Binder edits against a Sphingomonadales PEP-CTERM protein

An arginine stood out at this site, on an exposed strand beside a patch of hydrophobic side chains. It belonged to the target, a cistern family PEP-CTERM protein from Sphingomonadales, possibly represented here by a single domain. All structures and binding changes below came from computation, with nothing measured in the lab.

Target sequence: MAGAPAQAAYLFDENGDSADIVFDGFSGNSANTIPGLSASLRLTLLSGAQTRGYLFSYVLQNTSTAGGSQSRVSGFAFNSTPDVRLVSTLGEFSNVILDGRYPNGIGDVEICLTGSNSCQGGGRLGATRGDPASGVFFLGFDRSQRSVTLSDFFVRYQSLSGLNRVTSASGQEVTTAVPEPG

Starting minibinder, 71 residues: MDFEKYRITKEAYEELKREYPNVTYMEGRFKGEDEILYIVILPNGKAYPFVFDDDEPDEDLSELLEEIKKE

Computed backbone of the complex, before any changes:
């Protein structure tokens, strides 16, 4: 696997641009991966390319095969370049927290969508297996942006069972370990 | 130029949502601020952030209403 940190960067400069992000799961630190925890996030820029306000839709899927029937992906987080002035949300994750923190060695996250009052998760909301979480979020900037780059994606897993007493975890974007055919 | 923050009563905001259900109503925050904003987002990407203030609401929402009617 190319060892660049979870820093695939996704540039959005036209309405309709999309990105698909796939996540692992880990507890303690990102090297302690938990087999069978996984998620995917699809982002689509709905409107606002080249303006001060970029409106995205999201669909977050819990693709885990482990962690029990009650497992949920309880939120996600990312960074925006340039820095946002304003973030808003609507949908399954009805709260946004700016400059919060994720556990398991991740630390600071810039934009955090959650269904609770905590960036780390909580409550009962999120994507269960087979039941995606969807909604929209809006990024507002001090001035019009020719493009917006999103990066440093993370997710939270909660309500886990059957994982040797691990009840919550985090995930980061997975980069492939197999080089592309050349 | 920064986003302007408007003051609105909760009742007036709920009436706005009933009268103009075709625009998007979201909750959010300015970076570095804890106050919850109630944000009207138009299809063209313009955003109007509100805070609830039942004592001293802004009296003139005509710019927002004109922009909504264009949509």
């Amino acid at each position: 696997m190319a060892g660049a940190p979870a820093q695939a960067a996704y540039l959005f400069d036209e309405n309709g641009d999309s990105a698909d992000i796939v996540f692992d799961g880990f507890s303690g630190n990102s090297a302690n991966t938990i087999p069978g925890l996984s998620a995917s996030l699809r982002l689509t820029l709905l409107s606002g390319a080249q303006t001060r306000g970029y409106l995205f839709s999201y669909v977050l899927q819990n693709t885990s095969t482990a962690g029990g029937s009650q497992s949920r992906v309880s939120g996600f987080a990312f960074n925006s370049t340039p820095d946002v002035r304003l973030v808003s949300t609507l949908g399954e994750f009805s709260n946004v927290i700016l400059d919060g923190r994720y556990p398991n060695g991740i630390g600071d996250v810039e934009i955090c969508l959650t269904g609770s009052n905590s960036c780390q998760g909580g409550g009962r909301l999120g994507a269960t297996r087979g039941d995606p979480a969807s909604g929209v979020f809006f990024l507002g900037f001090d001035r019009s942006q020719r493009s917006v780059t999103l990066s440093d994606f993370f997710v939270r897993y909660q309500s886990l069972s059957g994982l040797n007493r691990v009840t919550s975890a985090s995930g980061q974007e997975v980069t492939t370990a197999v080089p592309e055919p050349g | 130029m920064d986003f302007e923050k408007y003051r609105i009563t909760k009742e007036a905001y709920e009436e706005l949502k009933r009268e103009y259900p075709n625009v998007t109503y979201m909750e959010g925050r300015f970076k570095g601020e804890d106050e919850i904003l109630y944000i009207v987002i138009l299809p063209n990407g313009k955003a109007y952030p509100f805070v609830f203030d039942d004592d001293e609401p802004d009296e003139d929402l005509s710019e927002l209403l004109e922009e909504i009617k264009k949509e």

That arginine was R85. In the starting model, the binder's second strand paired with the target's strand from R85 to T89, with binder D2, F3, F30 and E33 gathered around the arginine. Each trial edited the parent, meaning the best design up to that point.

Trial 1. E33W replaced a binder loop glutamate that formed a salt bridge with target R85. The variant was predicted to underperform the parent by a wide margin. It could not be placed reliably on the target, probably because a bulky, neutral indole could not stand in for the charge pair. The parent was retained.

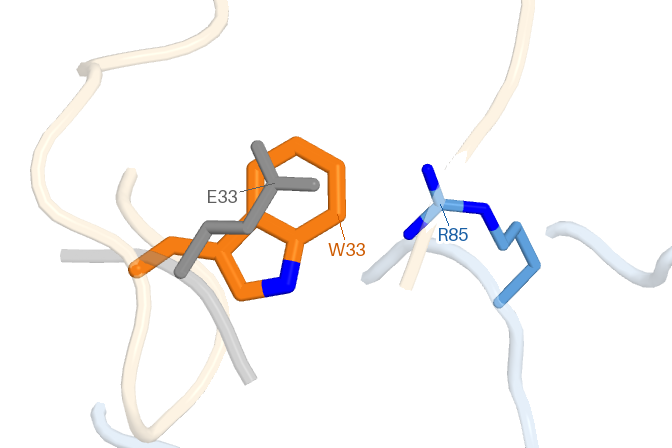
E33W near target R85, with the variant laid onto the parent's pose, the old side chain gray, the new one orange and the target blue. Only one of the repeated predictions is pictured each time, with dashes for its possible hydrogen bonds; the text follows the consensus of the predictions, so the two can differ.

Trial 2. K31A and P49D were made together. Binder K31, in a loop, had a backbone hydrogen bond with target R85 and a salt bridge with target D99, while P49, on the fourth strand, grazed target L86. For predicted binding, the pair was very harmful and was dropped. No dependable complex emerged. Losing the salt bridge or putting a charge near a leucine could each have been responsible.

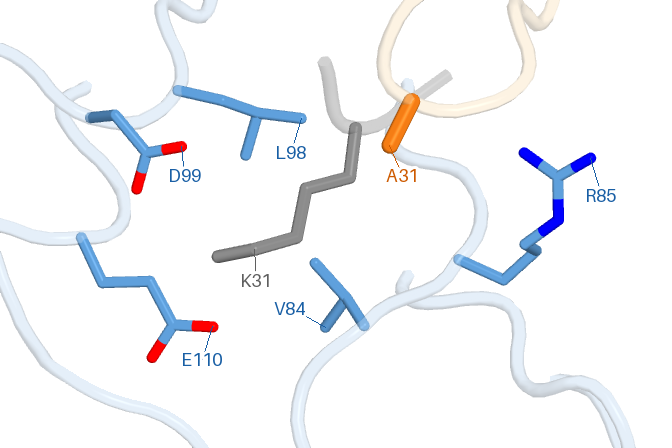
K31A with target V84, R85, L98, D99 and E110.

Trial 3. E27N and K31V changed a second-strand glutamate, whose backbone bonded to target T89, and the lysine paired with target D99. The binder was now predicted to bind less readily, so the parent stayed. Both backbone bonds survived, and V31 lay against target V84, R85 and L98, but the salt bridge was gone. Hydrophobic contact seemed a poor substitute for that charge, although E27N may have contributed.

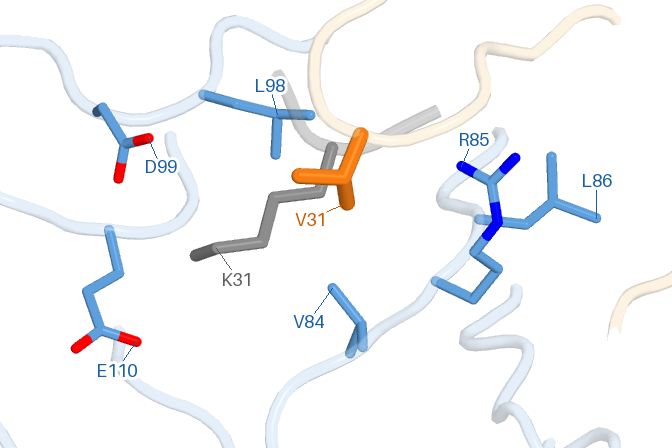
K31V with target V84, R85, L86, L98, D99 and E110.

Trial 4. F3M and M26F exchanged two hydrophobic side chains. Binder F3, in the N-terminal loop, rested against target R52, R85, L86, G140 and F141, and second-strand M26 sat among target L55, S88, T89, L90, V136 and F137. The variant was predicted to fall far short of the parent and was discarded. Its placement was too uncertain to read contacts from. Shape probably mattered as well as hydrophobicity at one or both positions.

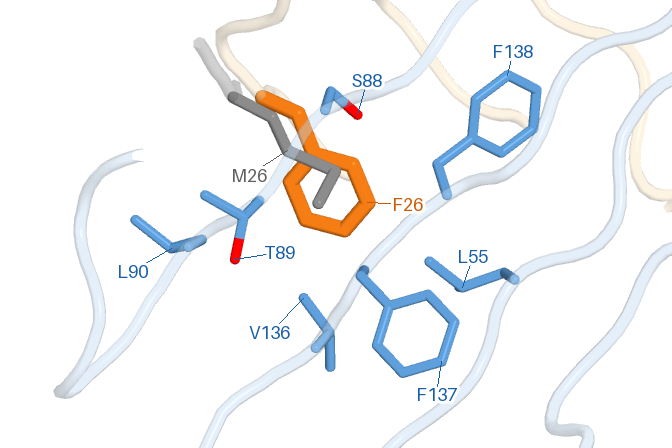
M26F with target L55, S88, T89, L90 and V136 to F138.

Trial 5. P49R altered only the binder proline that brushed target L86. The edit was predicted to harm binding and was not kept. R49 found no lasting partner, and binder I39 lost touch with L86. A long, charged side chain may have had little to gain beside this nonpolar spot.

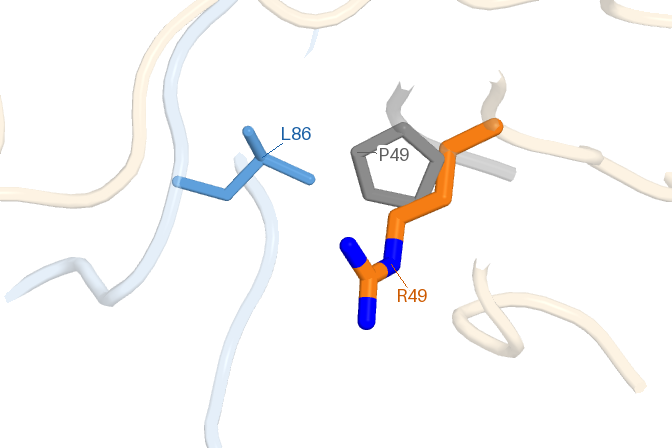
P49R with target L86.

Trial 6. I41M, P43D and P49Y came together. Binder I41, on the third strand, leaned on target F138, while loop residue P43 skimmed target S47 and P49 skimmed target L86. The binder was predicted to bind less readily, and the parent stood. M41 kept F138, D43 had no persistent contact, and Y49 only grazed L86 and F138. Binder K31 gained target L98, but M26 lost target L90, V136 and F137. That loosening may explain the decline, though no single edit could be blamed.

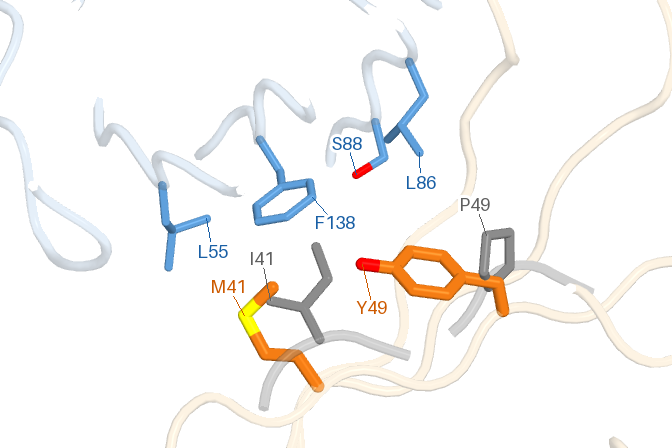
I41M and P49Y with target L55, L86, S88 and F138.

Trial 7. Y25R replaced a second-strand binder tyrosine that made only glancing contact with target L90. The variant was predicted to do much worse than the parent and was set aside. R25 grazed L90 just as lightly, binder K31 picked up target L98, and binder D2 lost its salt bridge with target R85. These contacts did not readily explain so large a drop. The tyrosine may have supported the binder's own fold.

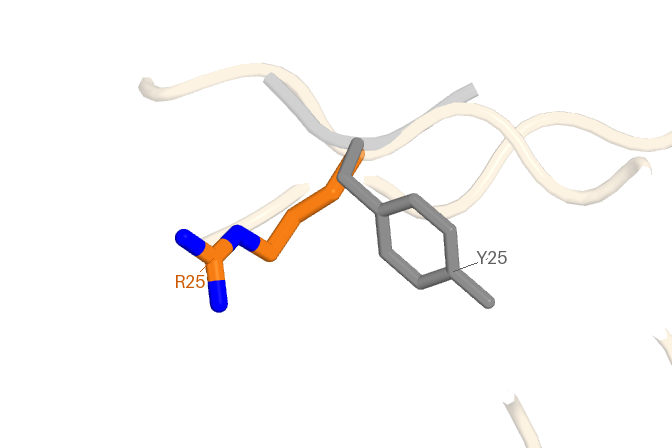
Y25R, with no target residue close enough to be drawn.

Trial 8. E27R and G28L changed neighbors on the binder's second strand. E27 bonded to target T89 through its backbone, and G28 lay in light contact with target V87, S88 and V96. For predicted binding, the pair was severely damaging and was abandoned. The complex had no trustworthy arrangement. A leucine may have needed room that glycine left free, but this trial could not separate that from the charge reversal.

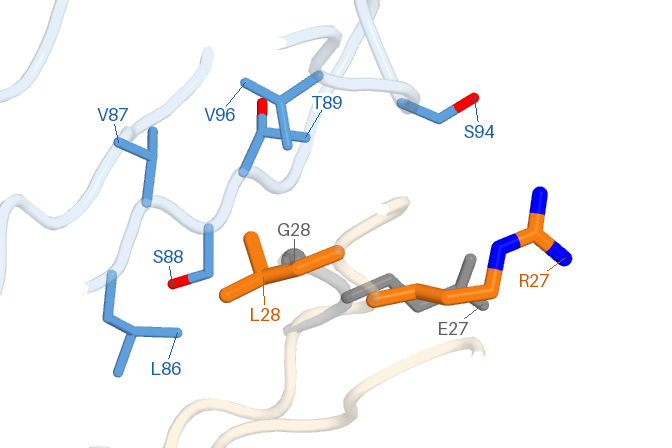
G28L and E27R, with the variant laid onto the parent's pose, beside target L86 to T89, S94 and V96.

Trial 9. F3W and F30I edited the binder's loop ring near target R52 and a second-strand ring, both of which touched target R85 and L86. The binder was predicted to bind about as before, and the parent remained. W3 kept most of the old contacts, reached target F138 and hydrogen-bonded to the backbone of target F141. I30 held R85 and L86. Binder L37 gained L86, while binder R29 lost its bond to the backbone of target V96. Either both substitutions were tolerated or their effects cancelled.

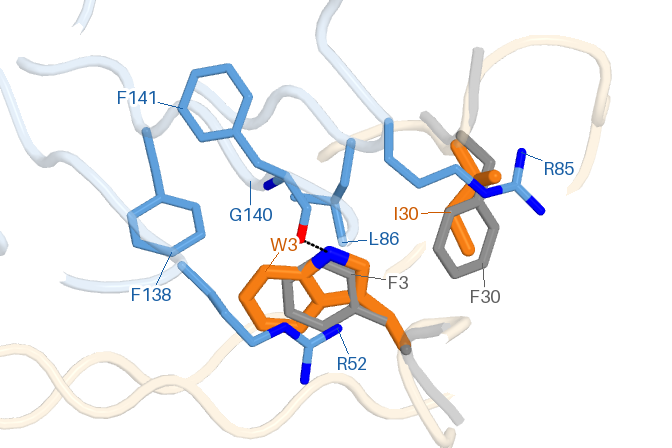
F3W and F30I with target R52, R85, L86, F138, G140 and F141.

Trial 10. E27R was tried alone, at the binder position whose backbone paired with target T89. The variant was predicted to outperform the parent and took its place. R27 kept the backbone bond and added no contact, while binder I39 lost target L86, so the contacts did not explain the gain. Reversing a charge on this acidic binder may have improved the broader electrostatics. The result also pointed to G28L as the likely problem in trial 8.

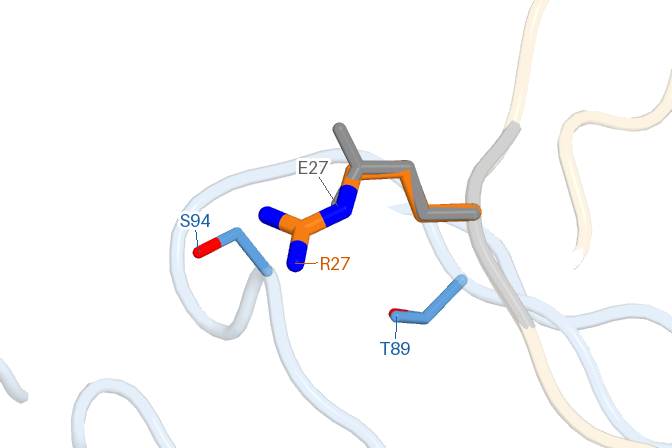
E27R with target T89 and S94.

Trial 11. M1Q, D2N and T24V were combined. The backbone of binder M1 bonded to target R52, D2 paired with target R85 but lay close to the like charge of target D142, and second-strand T24 grazed target L90. For predicted binding, the set was inconsequential and was not adopted. Q1 kept the backbone bond, V24 still grazed L90, and N2 only brushed R52 and D142. Relief from repulsion may have offset the lost salt bridge.

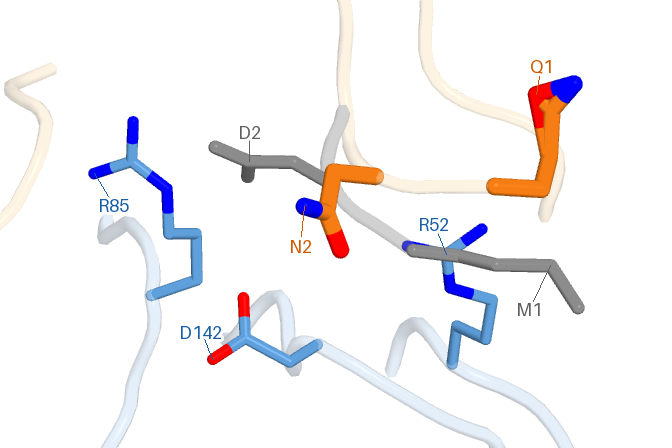
D2N and M1Q with target R52, R85 and D142.

Trial 12. M26Y replaced the binder methionine nestled among target L55, S88 to L90 and V136 to F138. The binder was predicted to bind less readily, so methionine stayed. Y26 lost F137 and F138, although binder K31 gained side-chain contact with target R85 and binder I39 regained target L86. A flexible chain probably fitted this surface better than a rigid ring, which would also agree with trial 4.

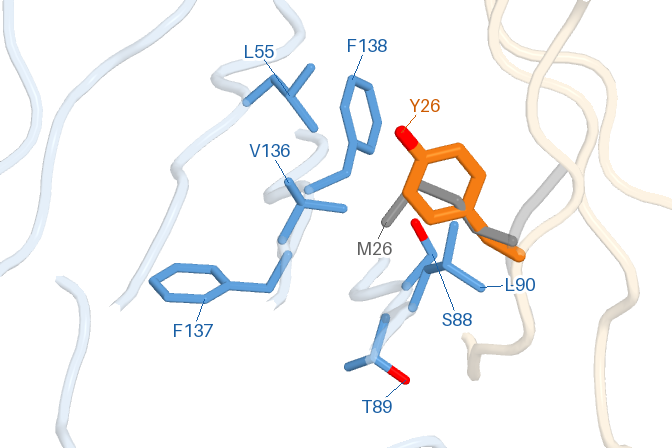
M26Y with target L55, S88 to L90 and V136 to F138.

Trial 13. F3D put an aspartate in place of the binder ring lying against target R52, R85, L86, G140 and F141. The variant was predicted to underperform the parent and was rejected. D3 held no consistent contact, binder M1 lost its bond to R52, and binder D2 no longer sat near target D142. Despite the nearby arginines, this spot appeared to need a broad side chain more than a negative charge.

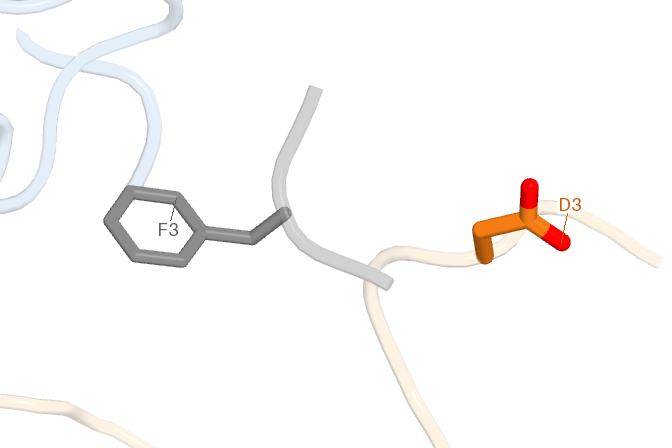
F3D, with the old binder laid onto the new pose and no target residue close enough to be drawn.

Trial 14. F3Y and T24L changed that same binder ring and the threonine that skimmed target L90. For predicted binding, the pair was beneficial, and it became the parent. Y3 retained target R52, R85, L86 and G140, gave up target F141, and hydrogen-bonded to the backbone of R52. L24 reached target L55, and binder R27 gained a bond to the backbone of target S94. The added hydroxyl and the longer hydrophobic side chain were both plausible contributors, but neither was tested alone.

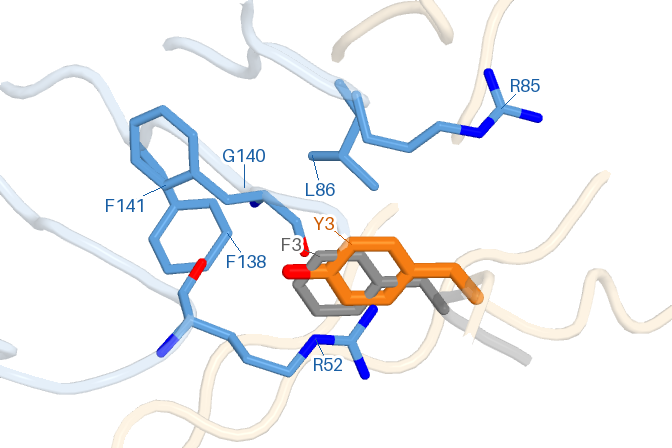
F3Y with target R52, R85, L86, F138, G140 and F141.

Trial 15. D2V, E33S and G45Y replaced both binder acids paired with target R85, along with a fourth-strand glycine lightly touching target G53 and F138. The binder was predicted to bind far less readily, and the edits were dropped. It settled in a different position, where none of the new residues kept hold of the target. Binder Y3 lost target R52 and R85, while binder R29 gained contact with target V96. Stripping R85 of its acidic partners was a likely cause, though the bulk of Y45 could also have interfered.

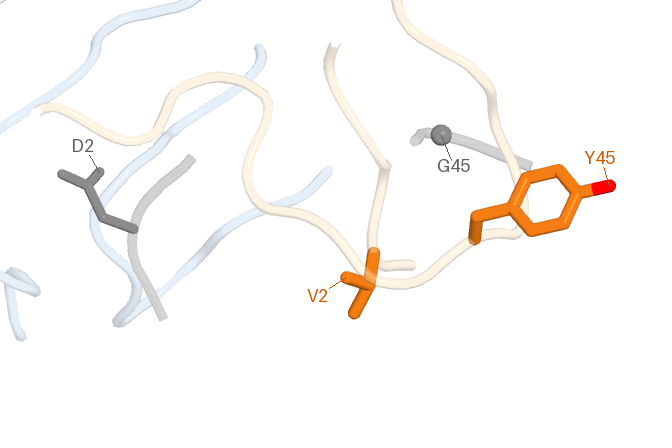
D2V and G45Y, with the old binder laid onto the new pose and no target residue close enough to be drawn.

Trial 16. D2S alone removed the binder aspartate between target R85 and D142. The variant was predicted to perform like the parent, which was retained. S2 merely brushed target R52 and D142, and the salt bridge was lost. That bridge therefore seemed dispensable while binder E33 remained, as trial 11 had suggested.

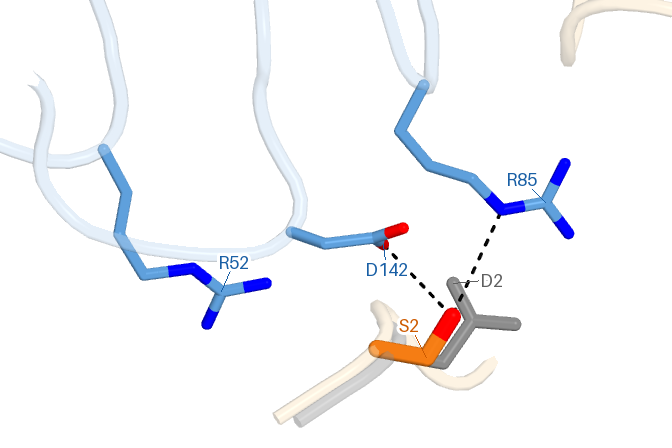
D2S with target R52, R85 and D142.

Trial 17. R27K, I39V and I41L were all conservative. Binder R27 bonded to the backbones of target T89 and S94, while third-strand I39 and I41 rested on target S88 and F138, respectively. For predicted binding, the set was beneficial and was carried forward. K27 kept only the T89 bond, V39 kept S88, and L41 added target L55 to F138 as binder M26 let go of L55. Binder R29 gained target L98, and binder K31 lay closer against target R85 and D99. Subtle repacking may have seated the strand better, but the credit could not be divided.

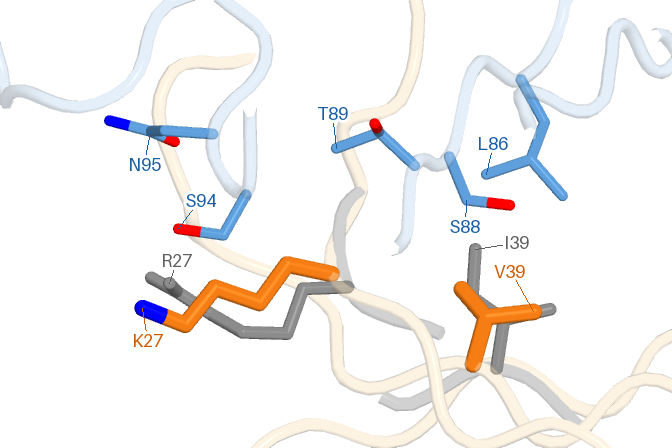
R27K and I39V with target L86, S88, T89, S94 and N95.

Trial 18. D2S, E4K and N22G changed the binder aspartate paired with target R85 and two loop residues that had no regular contact with the target. The binder was predicted to bind much as before, so the parent stayed. S2 again only brushed target R52 and D142, and K4 and G22 remained uninvolved, which probably explained the lack of effect.

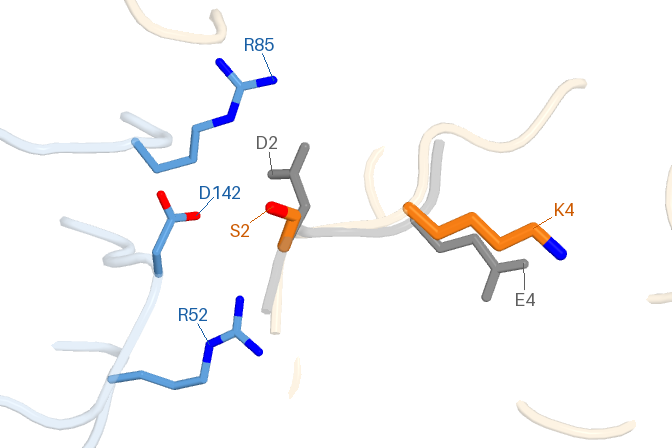
D2S and E4K with target R52, R85 and D142.

The best design overall came from trial 17 and carried F3Y, T24L, E27K, I39V and I41L. Its predicted binding was far better than that of the starting design, and its interface was modelled with confidence.

Final sequence: MDYEKYRITKEAYEELKREYPNVLYMKGRFKGEDEILYVVLLPNGKAYPFVFDDDEPDEDLSELLEEIKKE

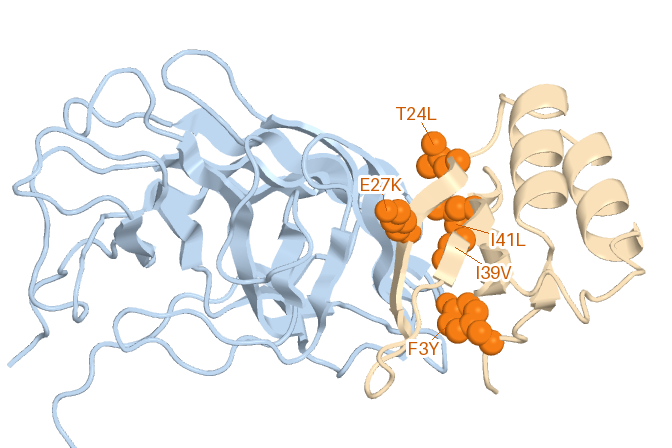
The final complex, with the target pale blue, the binder pale orange and side chains that differ from the start shown as orange spheres.

The predictions favored a binder strand paired with target R85, V87 and T89 through the backbones of binder residues 31, 29 and 27. Around it they favored an acid at binder 33 for target R85, a lysine at 31 for target D99 and E110, and a basic residue at 27. Binder 3 needed an aromatic ring against target R52, R85 and L86, with a hydrophobic neighbor at 30. The target's nonpolar patch around L55, L90 and V136 to F138 suited methionine at binder 26, supported in the best design by leucines at 24 and 41.

The predictions disfavored tryptophan at binder 33, aspartate at 3, a ring at 26, and arginine at 25 or 49. With less certainty, because the edits came in groups, they also argued against bulk at 28 and against removing the charge at 31. Binder 2 could give up its salt bridge at little predicted cost, provided E33 still met target R85.